Variants of a minibinder against a DUF2384 domain-containing protein

The target is a DUF2384 domain-containing protein from Pseudomonadota.

Target sequence: MTSTVKKAPSPVKLPGGGPVSASRAAAAPALVVLTDFGEMYRSTPTRRVELIRQGVRAVELKDMVRLMDTSQDRVYKVLRLSPATVNRKASRDEALSSEDSERVVGMSKLIGQVQTMVEQSGDPGGFDAAKWLAHWIEEPLPALGGACPADYMDTMEGIKLVSNVLSTMQSGAYV

Starting binder sequence: MTIEELYEKAMEEAKGNPEKAFQVAFYYRYYKSVEAEGDEDAEKLKESLYRIMEKMYEKLKEENQ

Co-folded model of the target and the binder:
């Protein structure tokens, strides 16, 4: 008999200040992270519903807005979010309502859709899908009679319309 | 100038800027999808998209000079 097998320590200590630990990673799949745009787009509707029902953390919404490199107030208006409510919940690390979370997840998914389009077209690195989308939704579209995509994103039906516009522009590489 | 010629010129001016290159390609594909549908209203839509592409090209050209 050559060696005594020593396995990983048990039990894993509770995190004293780390938000992510080995035991937490092993316990269950985490909710989709709002700023993981590719994963948000690729995840199943069931996984997105789980996040929406639990509620998006308001601090994660602020992180998404920062990555979009645009005005907080503008994004909140586009998604019909109350700035006072978002700010209060962020200061307390609270979640948005399910209703508000649905539109926020919708925007994250749109960013992920654009990121996926670029990746699948074989484009080189350096493309910033969040910054591109933030700019593009403010541009008039002929298919919308000269309205901007941003004008429709205060409803889930409008967000679906915007997603459909993006889908029709995908390269033929995925037909 | 044809849309294909405009696209080639605009894309050349967008080299080195991934966001601009993606945007030029996006509106070109948008134009081609409208063209493929071929309905009576497609011509007005194509004209609007052509003008958007022209504006992108002119702005990129000025920025590179």
């Amino acid at each position: 008999m050559t060696s005594t097998v020593k396995k990983a320590p048990s039990p894993v200590k509770l995190p004293g200040g780390g938000p992510v630990s080995a035991s937490r990673a092993a316990a269950a799949p985490a909710l989709v992270v709002l700023t993981d745009f590719g994963e948000m787009y690729r995840s199943t509707p069931t996984r997105r519903v789980e996040l929406i029902r639990q509620g998006v953390r308001a601090v994660e919404l602020k992180d998404m807005v920062r990555l979009m490199d645009t005005s907080q107030d503008r994004v909140y208006k586009v998604l019909r979010l109350s700035p006072a409510t978002v700010n209060r919940k962020a200061s307390r690390d609270e979640a948005l309502s399910s209703e508000d979370s649905e539109r926020v997840v919708g925007m994250s998914k749109l960013i992920g859709q654009v990121q996926t389009m670029v990746e699948q077209s074989g484009d080189p690195g350096g493309f910033d899908a969040a910054k591109w989308l933030a700019h593009w939704i403010e541009e008039p579209l002929p298919a919308l009679g000269g309205a901007c995509p941003a004008d429709y994103m205060d409803t889930m039906e409008g967000i679906k319309l915007v997603s459909n516009v993006l889908s029709t522009m995908q390269s033929g590489a995925y037909v | 100038m044809t849309i294909e010629e405009l696209y080639e010129k605009a894309m050349e001016e967008a080299k080195g800027n991934p966001e601009k290159a993606f945007q030029v390609a996006f509106y070109y594909r948008y134009y081609k999808s409208v063209e493929a549908e071929g309905d009576e209203d497609a011509e007005k839509l194509k004209e609007s998209l052509y003008r958007i592409m022209e504006k992108m090209y002119e702005k990129l050209k000025e920025e590179n000079q």

All structures and effects described here are computed predictions, not measurements.

Does Y30L improve predicted binding, or is it a liability? It is a large liability compared with the starting design, which is the first parent. Tyr30, on the binder's second helix, hydrogen bonds to the backbone of target Ala143 and rests against target Met169. Leucine is shorter and has no hydroxyl, so it probably cannot span these two sites.

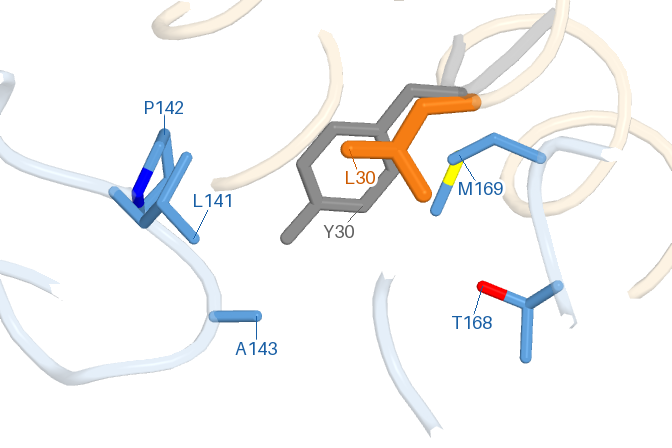
Y30L laid onto the parent's pose, with the old side chain gray, the new one orange, and target residues including Ala143 and Met169 blue. Here and below, any dashes link polar atoms that lie close in one sampled model; some don't hold up in repeat predictions, and the text doesn't count them.

Is Y27F deleterious to modelled binding? Yes, severely. Binder Tyr27, also on the second helix, hydrogen bonds to target Trp136 and lies against both that residue and Leu141. Phenylalanine keeps the ring and gives up only the hydroxyl, which suggests that the hydrogen bond matters greatly.

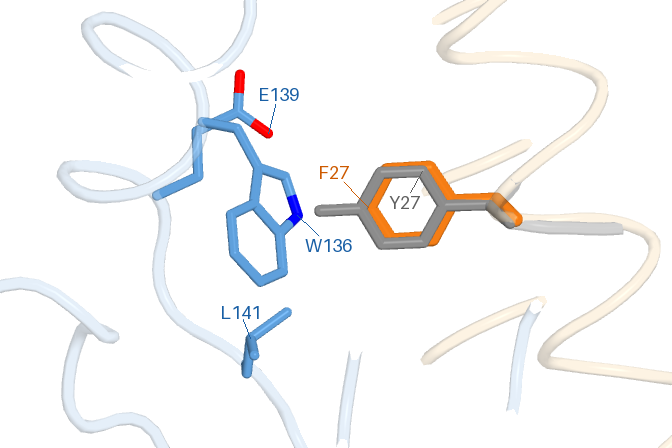
Y27F laid onto the parent's pose, beside target Trp136, Glu139 and Leu141.

If the binder carried Q23Y, would its predicted binding get stronger? No, it would weaken. Gln23, on the binder's second helix, forms hydrogen bonds with target Trp132 and Glu139. The variant cannot be placed reliably, but a bulky ring seems a poor substitute for an amide that both donates and accepts hydrogen bonds.

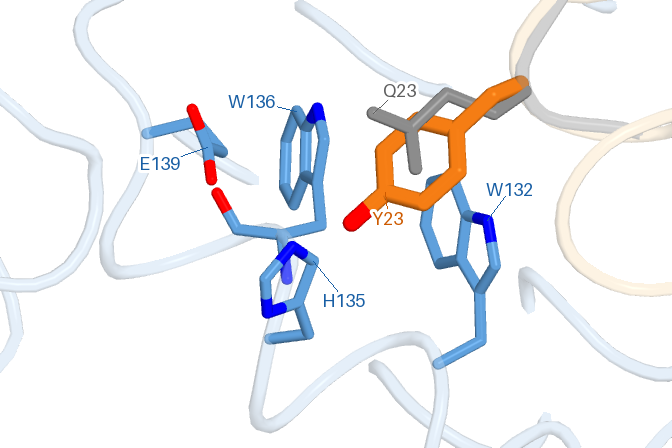
Q23Y with target Trp132, His135, Trp136 and Glu139.

Is F22I expected to improve binding, or is it a liability? It is a major liability. From the second helix, binder Phe22 reaches into a hydrophobic patch made of target Val114, Met117, Val118, Phe127 and Trp132. Isoleucine is also nonpolar, but is probably too short to cover so broad a surface.

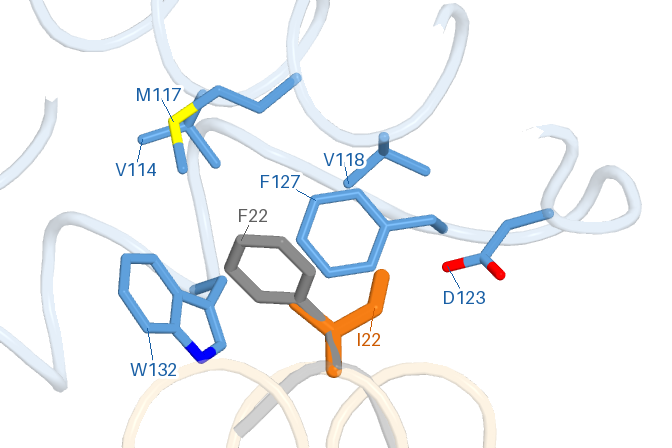
F22I overlaid on the parent's pose, among target residues including Val114, Met117, Val118, Phe127 and Trp132.

Is Y27N deleterious to predicted binding? Yes, strongly. Asparagine can form hydrogen bonds, but it probably falls short of target Trp136 and lacks the ring that binder Tyr27 lays against target Leu141. Taken with Y27F, this step implies that the position needs both the ring and its polar tip.

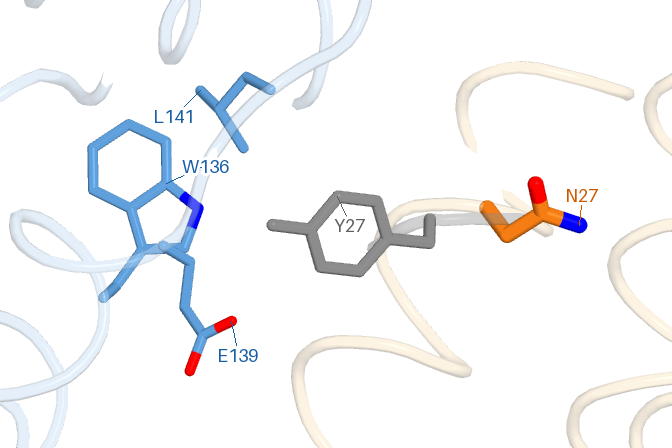
Y27N with target Trp136, Glu139 and Leu141.

If the binder carried F26H, would its modelled binding strengthen? No, it would become much weaker. Phe26, on the binder's second helix, touches target Trp136, Leu166 and Met169. The histidine's contacts are uncertain, though burying a polar ring among these nonpolar side chains is likely to be costly.

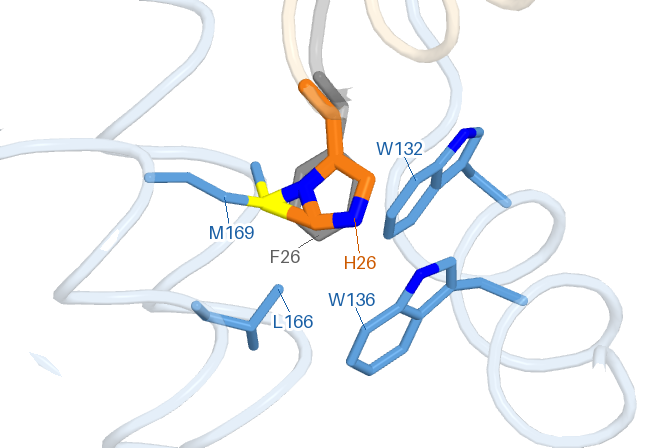
F26H with target Trp132, Trp136, Leu166 and Met169.

Does L49I improve computed binding, or is it a liability? It improves it, and this variant becomes the parent. Leu49, on the binder's third helix, sits against target Pro142, which isoleucine only grazes. Elsewhere, binder Arg29 gains a hydrogen bond to the backbone of target Met169. The local contact does not explain the gain, which may come from a small shift in how the binder sits.

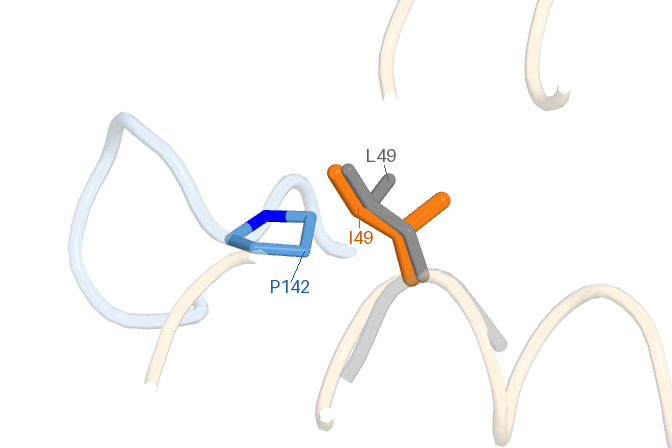
L49I beside target Pro142.

Is Y30L deleterious to predicted binding once Ile49 is present? Yes, it is deleterious here too. In this parent, binder Tyr30 touches target Pro142, Ala143 and Met169 and keeps its hydrogen bond to the Ala143 backbone. The leucine variant has no dependable placement, and again the likely cause is the loss of tyrosine's reach, its hydroxyl or both.

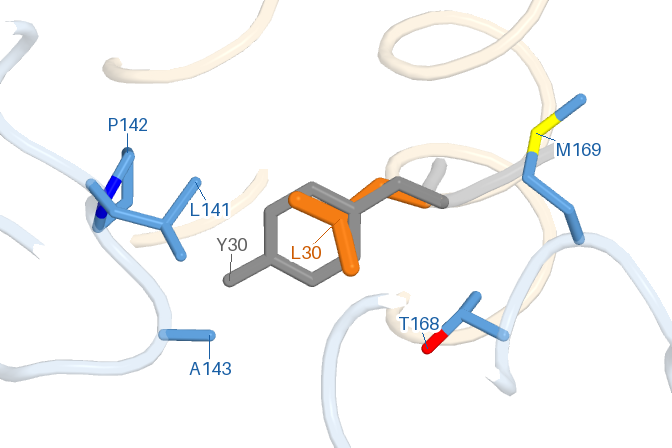
Y30L with target Leu141, Pro142, Ala143, Thr168 and Met169.

If the binder carried P18W, would binding be expected to get stronger? No, it would weaken sharply. Pro18, at the start of the binder's second helix, nestles against target loop residues Gly126 and Phe127. Tryptophan may be too large for this close approach, and it also removes a proline well suited to beginning a helix.

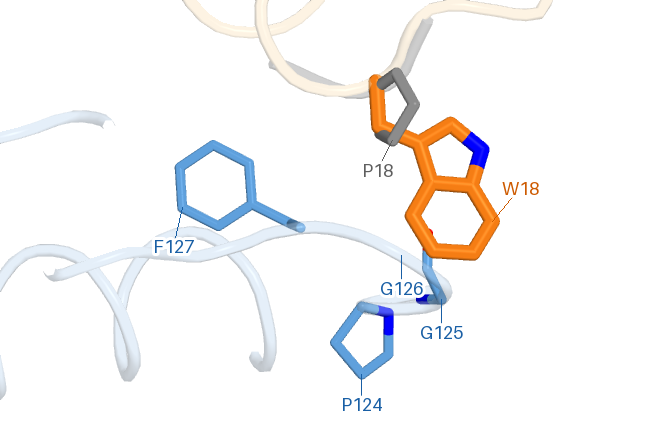
P18W laid onto the parent's pose, beside target Pro124, Gly125, Gly126 and Phe127.

Does R29M improve modelled binding, or is it a liability? It is a liability. Arg29, on the binder's second helix, makes the hydrogen bond to the backbone of target Met169 that appears with L49I. Methionine is long and flexible too, but its side chain cannot donate such a bond, which plausibly accounts for the decline.

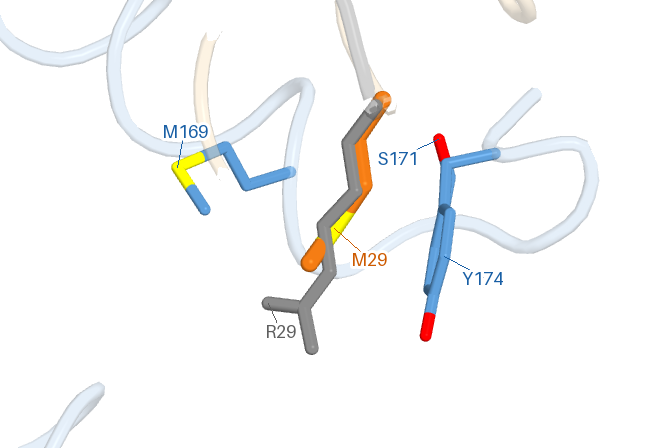
R29M with target Met169, Ser171 and Tyr174.

Is Q23P deleterious to computed binding? Yes, highly so. Binder Gln23 hydrogen bonds to target Trp132 in this parent, and proline has no polar side chain to do the same. It also lacks a backbone amide hydrogen, so it may distort the helix that carries most of the interface.

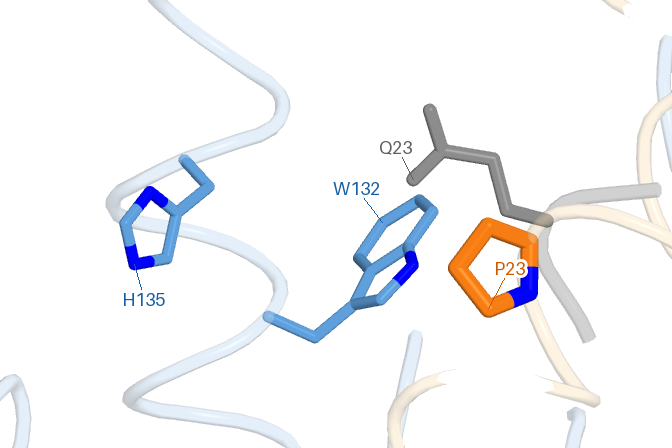
Q23P with target Trp132 and His135.

If the binder carried S33R, would its predicted binding get stronger? No, it would stay about the same, so the parent is kept. Ser33, late in the binder's second helix, only brushes target Thr168. Arginine lies against that residue and hydrogen bonds to its backbone, but the cost of ordering a long side chain may cancel the benefit.

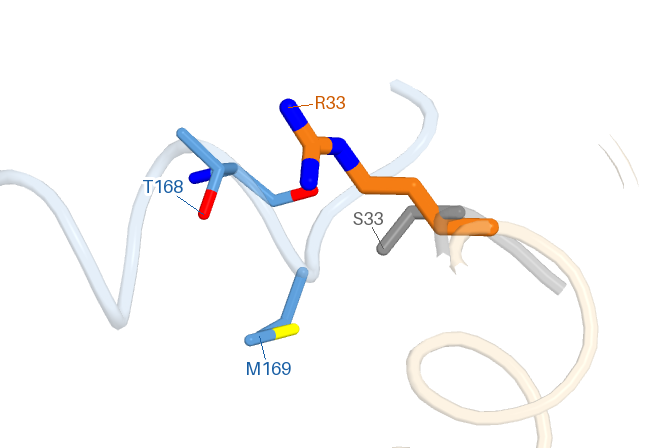
S33R with target Thr168 and Met169.

Does E19N improve predicted binding, or is it a liability? It improves it greatly, and joins L49I in the parent. Glu19, early in the binder's second helix, touches target Phe127 and Trp132 and hydrogen bonds to the backbone of Asp128. Asparagine keeps these interactions and also settles against Asp128, probably because a neutral amide is more welcome than a negative charge beside an acidic residue.

Contacts shift elsewhere in this step as well. Binder Tyr27 now reaches target Met169, while binder Phe22 loses target Met117, binder Phe26 loses target Leu166, and binder Arg29 gives up its bond to the Met169 backbone.

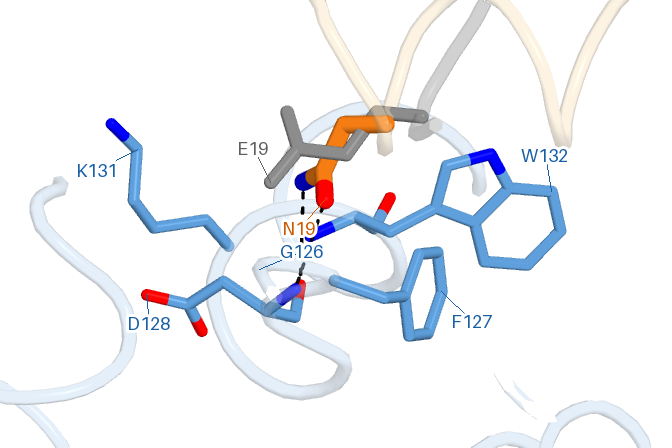
E19N with target Gly126, Phe127, Asp128, Lys131 and Trp132.

Is Y27F deleterious to modelled binding in the parent that carries Asn19? Yes, again severely. Binder Tyr27 now lies against target Trp136, Leu141 and Met169 and still hydrogen bonds to Trp136. Even these wider contacts apparently cannot make the hydroxyl dispensable.

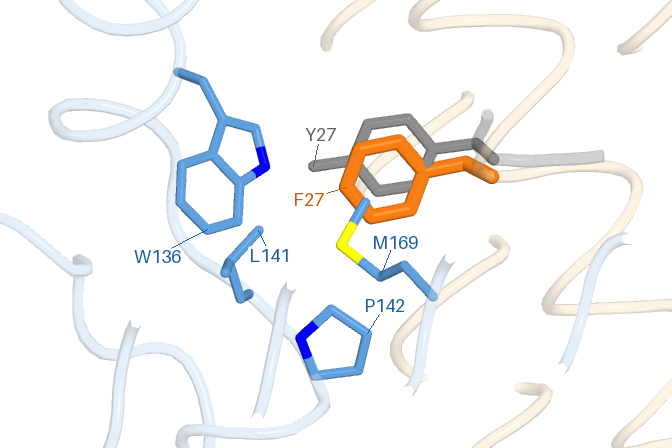
Y27F with target Trp136, Leu141, Pro142 and Met169.

If the binder carried F26L, would its computed binding get stronger? Yes, it would, and the mutation is carried forward. In the parent, binder Phe26 touches target Met117, Trp132 and Met169. Leucine keeps the latter two, while binder Phe22 regains Met117. Together with F26H, this suggests that the site needs a nonpolar side chain more than a ring, and that a smaller one leaves Phe22 room to settle.

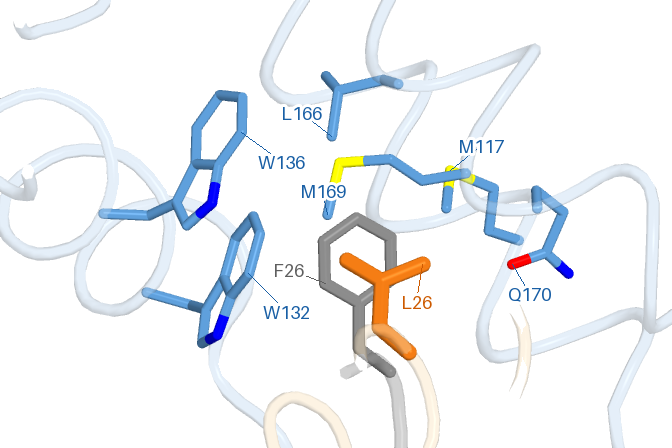
F26L among target residues including Met117, Trp132 and Met169.

Is N19I expected to improve binding, or is it a liability? It is a serious liability. Binder Asn19 rests against target Phe127 and Trp132 and hydrogen bonds to the backbone of Asp128. Glutamate and asparagine both make that bond, whereas an isoleucine side chain cannot, so removing the charge seems to help only if a polar group remains.

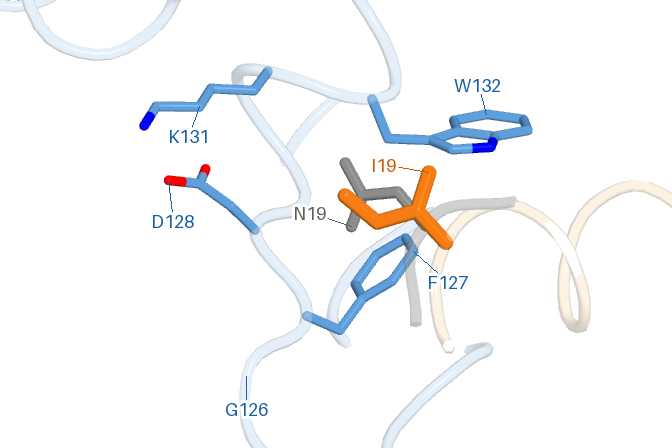
N19I with target Gly126, Phe127, Asp128, Lys131 and Trp132.

Is S33L deleterious to predicted binding? No, it is neutral, and the parent keeps its serine. Binder Ser33 makes only glancing contact with target Thr168 and Gly172, and leucine presses against both. As with arginine, fuller contact brings no clear gain, suggesting that this edge of the interface contributes little.

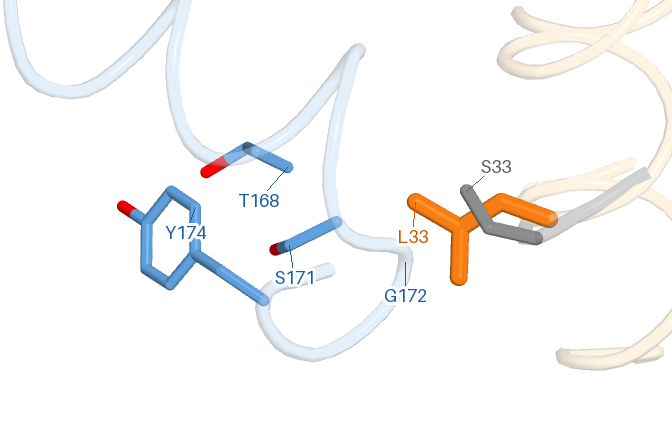
S33L with target Thr168, Ser171, Gly172 and Tyr174.

If the binder carried F22I alongside Leu26, would its modelled binding get stronger? No, it would weaken greatly. Binder Phe22 spans target Val114, Met117, Val118, Phe127 and Trp132, while isoleucine reaches only Val118 and Phe127. Binder Arg29 gains a hydrogen bond to target Ser121 and contact with Gly172, and binder Tyr30 meets target Thr168, but these apparently cannot make up for the poorly filled patch.

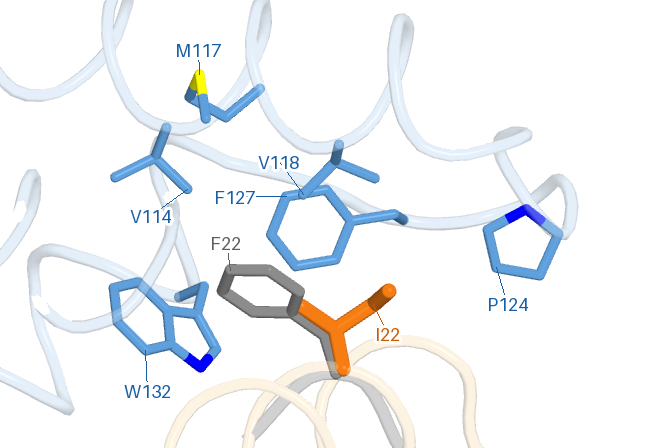
F22I among target residues including Val114, Met117, Val118, Phe127 and Trp132.

The best design in the series carries E19N, F26L and L49I. It ranks far above the start in predicted binding, and its interface is modelled with confidence.

Final binder sequence: MTIEELYEKAMEEAKGNPNKAFQVALYYRYYKSVEAEGDEDAEKLKESIYRIMEKMYEKLKEENQ

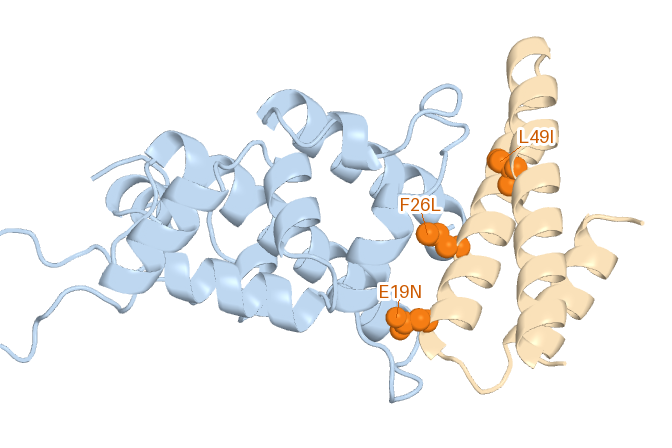
The whole final complex, with the target pale blue, the binder pale orange, and the side chains changed by E19N, F26L and L49I as orange spheres.

Against this target, the predictions favor an interface carried mainly by the binder's second helix. They favor phenylalanine at binder position 22 to fill the patch around target Val118, Phe127 and Trp132, with a smaller nonpolar leucine beside it at 26. Tyrosine is preferred at 27, where it bonds to target Trp136, and at 30, although in the final complex Tyr30 retains only its contact with target Met169.

Around this core, the predictions favor a compact proline at binder position 18, a neutral asparagine at 19 for the backbone of target Asp128, and glutamine at 23 for target Trp132. Arginine is preferred to methionine at 29, though its partner varies and is target Gln170 in the final complex. On the binder's third helix, Leu45, Ser48, Ile49 and Ile52 surround target Pro142, with isoleucine preferred to leucine at 49.

The predictions disfavor removing the hydroxyl at binder position 27, shortening 22 or 30, placing a large ring at 18 or 23, and putting proline at 23. They also argue against a polar residue at 26 or a nonpolar one at 19, and they show no clear reward for enlarging position 33.